User: A proline wedged between valine and arginine marks a surface loop on my target, a CheW-like domain-containing protein from Alphaproteobacteria. A 66-residue minibinder lies across that loop and the neighboring strands.

Target: MTQRAPQSDLPDSIHGYEESLDYVTIMIGEQMLGLPIGRVHDVFIANRITRVPRAPSEIVGLLNLRGRVVTAICLRKRLGRSVVEAADCNEKLELTAVGIDHEGEAYALIVDAVGEVMRLDRSTLETLPAHLDRSWSALATGVHRLDDRLLVVLDMDAVLKIDLPVAA

Starting binder: PSLEELLERLMEKMDPVDRRIFERVLRYFGHYGGPSSEEDIRKLLEEFKDDYEDAVEEVLRYLESQ

The predicted pose of the binder on its target:
Amino acid sequence: MTQRAPQSDLPDSIHGYEESLDYVTIMIGEQMLGLPIGRVHDVFIANRITRVPRAPSEIVGLLNLRGRVVTAICLRKRLGRSVVEAADCNEKLELTAVGIDHEGEAYALIVDAVGEVMRLDRSTLETLPAHLDRSWSALATGVHRLDDRLLVVLDMDAVLKIDLPVAA
Amino acid sequence: PSLEELLERLMEKMDPVDRRIFERVLRYFGHYGGPSSEEDIRKLLEEFKDDYEDAVEEVLRYLESQ
Repeated sequence: MTQRAPQSDLPDSIHGYEESLDYVTIMIGEQMLGLPIGRVHDVFIANRITRVPRAPSEIVGLLNLRGRVVTAICLRKRLGRSVVEAADCNEKLELTAVGIDHEGEAYALIVDAVGEVMRLDRSTLETLPAHLDRSWSALATGVHRLDDRLLVVLDMDAVLKIDLPVAA
Repeated sequence: PSLEELLERLMEKMDPVDRRIFERVLRYFGHYGGPSSEEDIRKLLEEFKDDYEDAVEEVLRYLESQ
């Protein structure tokens, strides 16, 4: 028997399964990705990014956002989308960014574009397709099938696990 | 004056957020690749030259004289 509600007081960890899921949508190339809206606190244009010599390539640099030091991450490079595409993040003076807090630190995810906010039913969240690239499967939690495309839901904690670079 | 003294003088002139960024990048040098080189410090200084021109130039001249 599914344990949807054999007792009306379900464990705290499943109280949200009857709720809508809200996402900020973003684009990396032609792939639509969903960021849980509760993790996003800002959408802005990033500029004046201070480069960090020797940092991993997915770290674009540090910036000042309204008095906070923010680490800018190239999401394209974080997802493993090739060196050829990486030039876009490092060569642009103005970058589209999504502000996220993680473990007390402020981050800016550099994305190709920000789309609309979507509210989707939790019941339509599916597990990742088997053919999804291994680098993506480690950084995503599931998908929603939309009429004309797939929305891939990012695991923001996994994406922001960049403070453990290979030494060197 | 030592390089460290010149960097402190520069940081004392910086607004608080710029100083925090500057200090964090200096700490990152050790984290990502061992002790910072003069080239790494020069690159960092160039990022702040437009806003702190005279102080940055003073440090750059010290580096050139070494």

Expert: The structures and binding effects here are all computed predictions, not experimental findings. The binder meets the target with helices 2 and 3. Each mutant is built on and compared with the template, meaning the best binder so far.

User: Binder R20 hydrogen-bonds to the backbone of target G67, and binder E47 rests against target T50 and R51. Does R20G with E47R leave binding unchanged?

Expert: No, predicted binding goes down, so the template stays. G20 only grazes target V69, while R47 hydrogen-bonds to target T50 but leaves R51. Glycine may loosen helix 2, and arginine may be repelled by target R51; either could be responsible.

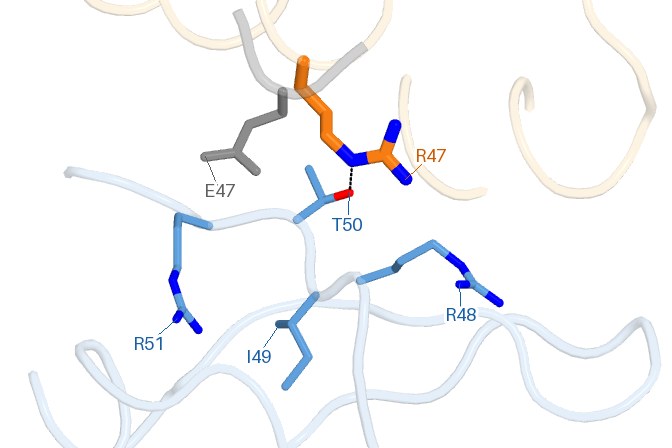
E47R beside target R48, I49, T50 and R51, with the old side chain gray, the new one orange and target residues blue. Throughout, dashed lines are the polar contacts of just the one model drawn; some don't hold up in repeat predictions, and the text doesn't count them.

User: Binder V25 touches target V52, and binder K43 touches the loop proline, P53. Real talk, is V25A with K43E bad news for binding?

Expert: No, good news: modelled binding rises, and this becomes the template. Both positions keep their partners, while binder Y28 reaches target A55 and binder E47 hydrogen-bonds to the backbone of target R51. Alanine may let the helices settle closer, and glutamate may suit the arginine-rich loop, but their contributions cannot be separated.

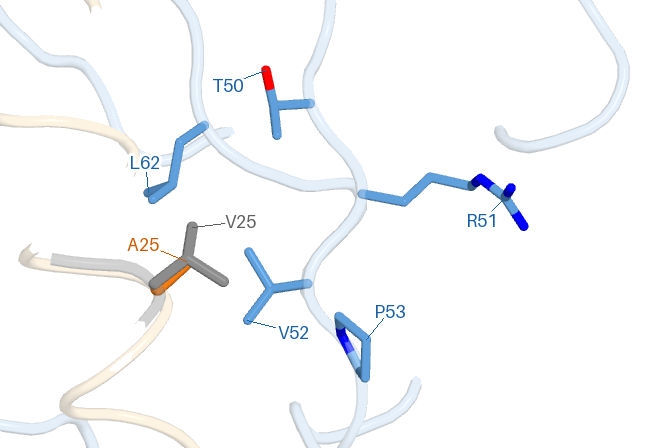
V25A with target T50, R51, V52, P53 and L62.

User: Binder L44 just brushes target T50, R51 and P53. Claim: the L44Y mutant binds better than the template. Agree or disagree?

Expert: Disagree; it is predicted to bind far worse and is dropped. Y44 presses on target T50, and although hydrogen bonds appear elsewhere, the two contacts just gained disappear. The larger ring may shift how helix 3 sits on the loop.

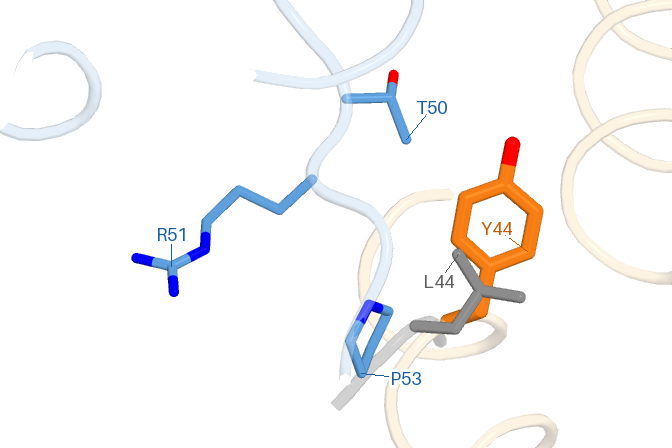
L44Y near target T50, R51 and P53.

User: Binder E47 touches target T50 and holds target R51 by a salt bridge and a backbone hydrogen bond. Assess whether E47W is likely to gain or lose affinity.

Expert: It is expected to lose a great deal, so E47 stays. Tryptophan lies across target I49, T50 and R51 but makes neither polar link. Its bulk probably fits this stretch poorly.

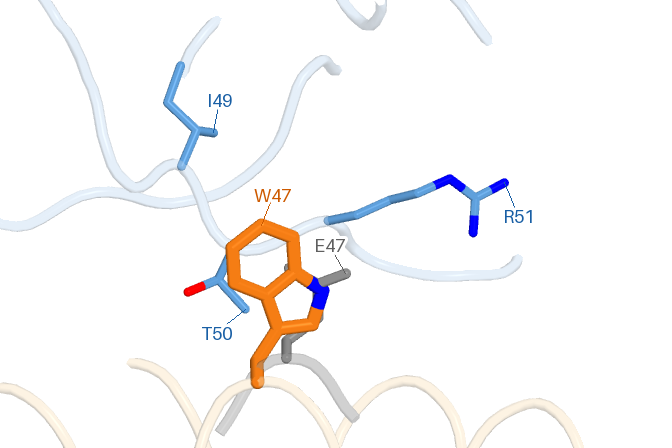
E47W against target I49, T50 and R51.

User: Binder R20 bonds to the backbone of target G67. Binder H31 hydrogen-bonds to target D163 and touches L164 and P165. Is R20F with H31Q an improvement over the template?

Expert: No, it is a large predicted step backward and is discarded. The mutant has no reliable docked arrangement, so its contacts cannot be read. Losing a polar anchor at either position is a plausible cause.

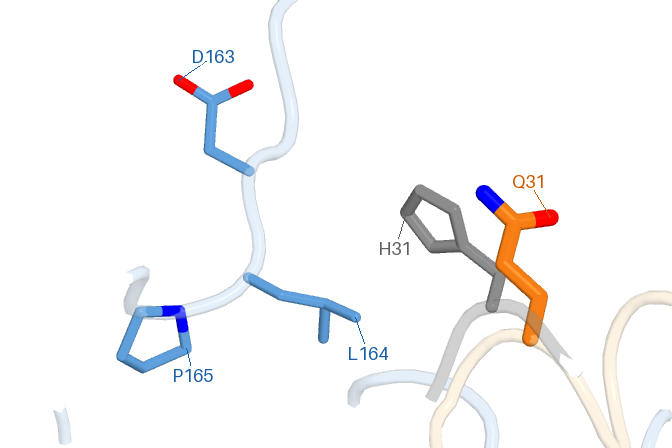
H31Q with target D163, L164 and P165.

User: Binder I21 nestles among target T50, L62, L63, N64 and V69, and binder D51 forms a salt bridge with target R48. Does I21L with D51S leave binding unchanged?

Expert: No, computed binding falls sharply, and neither mutation is kept. L21 loses target T50 and N64, and S51 finds no stable partner. Isoleucine's branching may fit the strands better, though the missing salt bridge could matter as much.

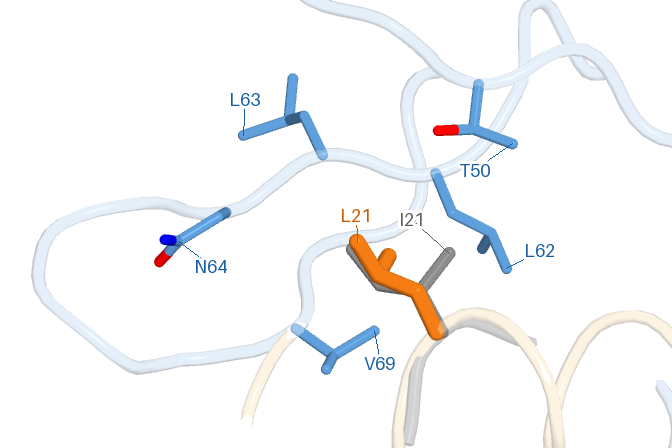
I21L among target T50, L62, L63, N64 and V69.

User: Binder F29 leans on target P53 and R54. Real talk, is F29M bad news?

Expert: No, predicted binding rises, and M29 joins the template. It touches only target P53, while binder Y28 gains target L62 and a hydrogen bond to T71, and binder Y32 reaches target I59. A flexible side chain may let its neighbors seat better.

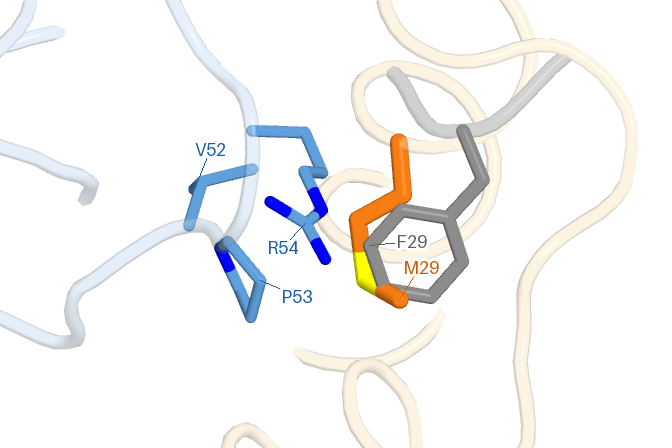
F29M beside target V52, P53 and R54.

User: Binder Y28 touches target V52, L62, L164 and P165 and hydrogen-bonds to T71. Binder E47 still meets target T50 and R51. Claim: Y28M with E47Q makes a better binder. Agree or disagree?

Expert: Agree, it is modelled to bind better, and both mutations carry forward. M28 lies against target V52, I59, L62 and P165, and Q47 keeps the bond to the backbone of target R51. Methionine may mold to this hydrophobic patch well enough to offset the lost T71 bond, though neither mutation is tested alone.

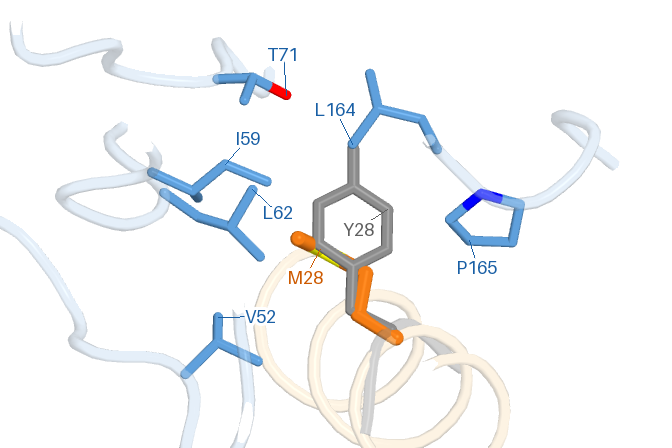
Y28M among target V52, I59, L62, T71, L164 and P165.

User: Binder V17 sits against target N64 and G67. Is V17I likely to gain or lose affinity?

Expert: Likely neither; predicted affinity holds, and the template keeps V17. Isoleucine also reaches target R68, but extra contact at this edge apparently adds little.

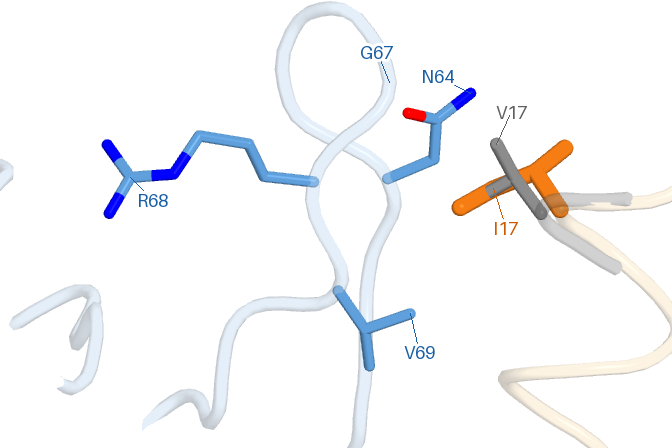
V17I near target N64, G67, R68 and V69.

User: Binder R24 lies over target L62 and V69 and forms a salt bridge with E105. Is R24T an improvement?

Expert: No, it is predicted to be on par, so R24 stays. Threonine retains only target L62. The salt bridge seems dispensable, perhaps because water competes for both charges.

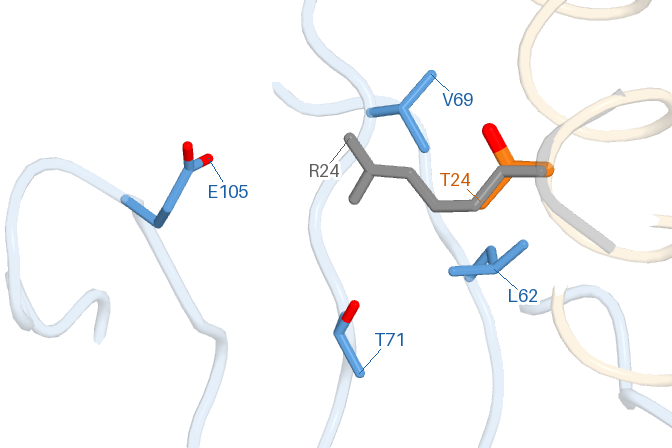
R24T with target L62, V69, T71 and E105.

User: Binder R24 has those same partners, and binder Q47 touches target T50 and R51, bonding to the latter's backbone. Does R24K with Q47Y leave binding unchanged?

Expert: Yes, computed binding is about the same, and the template stands. Lysine keeps target L62 and the E105 salt bridge. Tyrosine touches target T50 and R51 without the hydrogen bond, so losing that bond alone probably does not explain the tryptophan result.

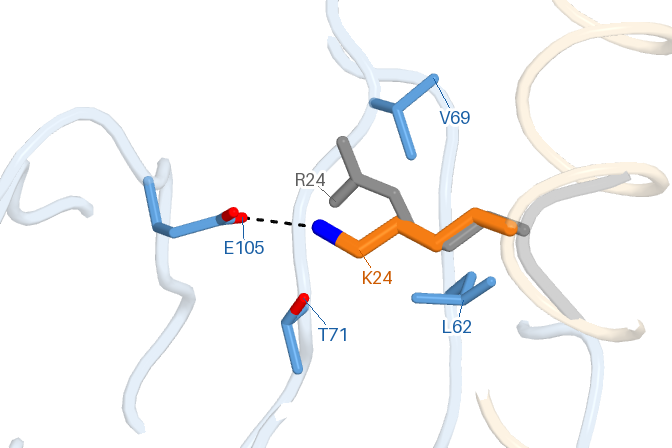
R24K with target L62, V69, T71 and E105.

User: Binder M29 touches target P53, and binder R24 spans target L62, V69 and E105. Real talk, is R24K with M29Y bad news?

Expert: No, the prediction is neutral, and neither is adopted. K24 again keeps the salt bridge. Y29 adds a hydrogen bond to target R54, but binder Y32 loses target I59, so gains and losses may cancel.

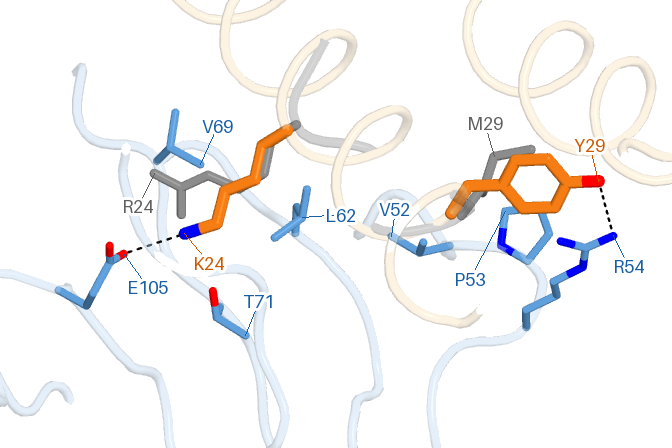
R24K and M29Y with target V52, P53, R54, L62, V69, T71 and E105.

User: Binder V17 meets target N64 and G67, and binder M28 meets target V52, I59, L62 and P165. Claim: V17A with M28Q beats the template. Agree or disagree?

Expert: Disagree; it is expected to bind worse and is set aside. A17 barely reaches target N64, and Q28 only skims target V52, L62 and T71. A polar amide probably suits the hydrophobic patch poorly, and the shorter alanine may add to the loss.

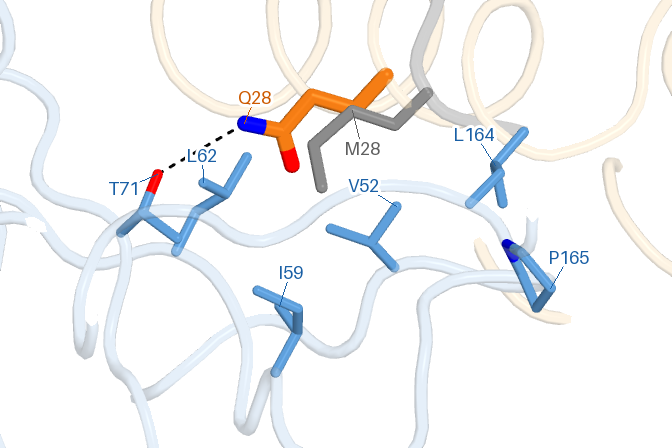
M28Q among target V52, I59, L62, T71, L164 and P165.

User: Binder E43 rests on target P53. Assess whether E43L is likely to gain or lose affinity.

Expert: Likely neither; modelled affinity holds, and E43 remains. Leucine makes only glancing contact with the proline, suggesting that neither negative charge nor close packing is essential here.

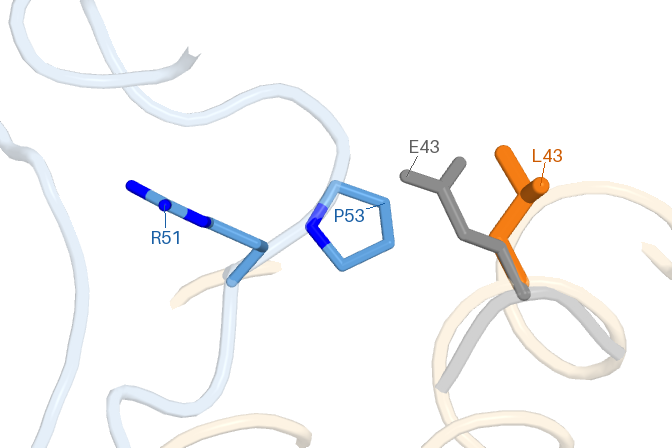
E43L near target R51 and P53.

User: Binder G30 has no consistent contact with the target. Is G30L an improvement over the template?

Expert: No, predicted binding is on par, so G30 stays. Leucine finds no lasting partner either, probably because it points away from the interface.

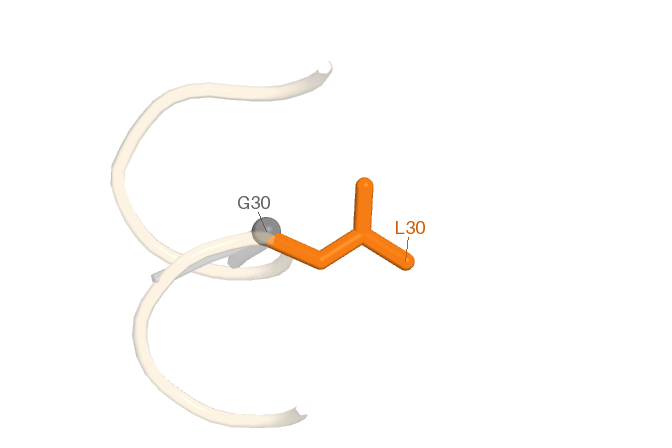
G30L, with no target residue close enough to be drawn.

User: Binder A25 lightly touches target V52 and L62, and binder Q47 contacts target T50 and R51, with its backbone bond to R51. Does A25G with Q47I leave binding unchanged?

Expert: No, predicted binding drops steeply, and the mutant is rejected. G25 keeps the same faint contacts, while I47 touches only target T50. Glycine may destabilize helix 2, and isoleucine's loss of target R51 may weaken the hold on the loop; the blame cannot be divided.

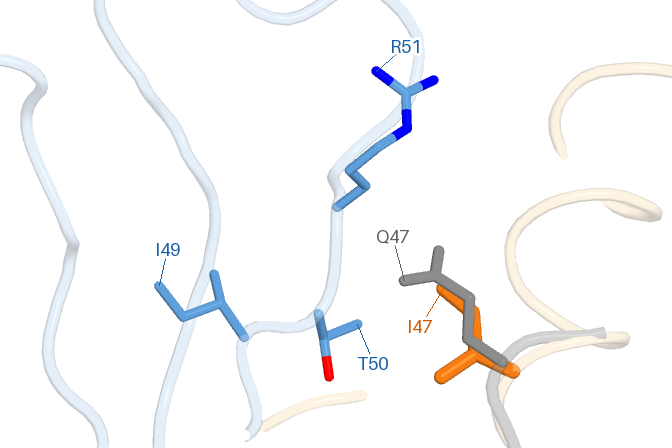
Q47I beside target I49, T50 and R51.

User: Which design comes out best overall?

Expert: The template carrying V25A, Y28M, F29M, K43E and E47Q, which is predicted to bind far better than the start, with a confidently modelled interface.

Final binder: PSLEELLERLMEKMDPVDRRIFERALRMMGHYGGPSSEEDIRELLEQFKDDYEDAVEEVLRYLESQ

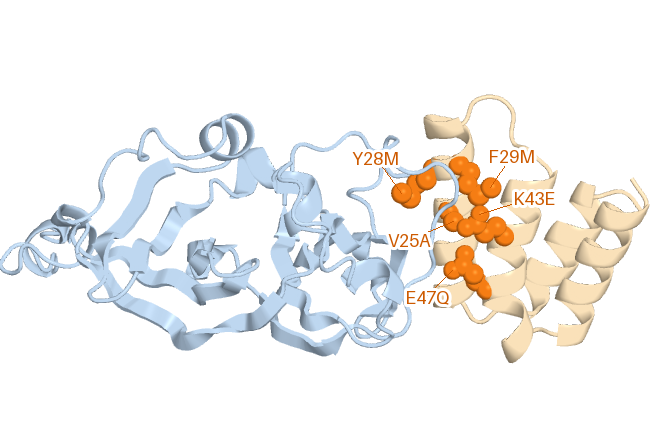
The whole final complex, with the target pale blue, the binder pale orange and side chains that differ from the start as orange spheres.

User: What does this target want from a binder?

Expert: The predictions favor a hydrophobic face on helix 2: isoleucine at 21 against the target strands, methionine at 28 over target V52, I59, L62 and P165, and flexible methionine at 29 on target P53, with a small alanine at 25. Around it they retain polar links from binder R20 to target G67, binder H31 and Y32 to target D163, binder D40 to target R54, and binder D51 to target R48, though none is tested in isolation. At binder position 47 they favor a side chain that reaches both target T50 and R51, such as glutamine.

Binder positions 24, 30 and 43 tolerate the substitutions tried, and 17 accepts valine or isoleucine. The predictions argue most directly against tyrosine at 44 and tryptophan at 47. From paired mutations, and so less certainly, they also discourage glycine at 20 or 25, leucine at 21, glutamine at 28, arginine or isoleucine at 47, and removing the polar anchors at 20, 31 and 51.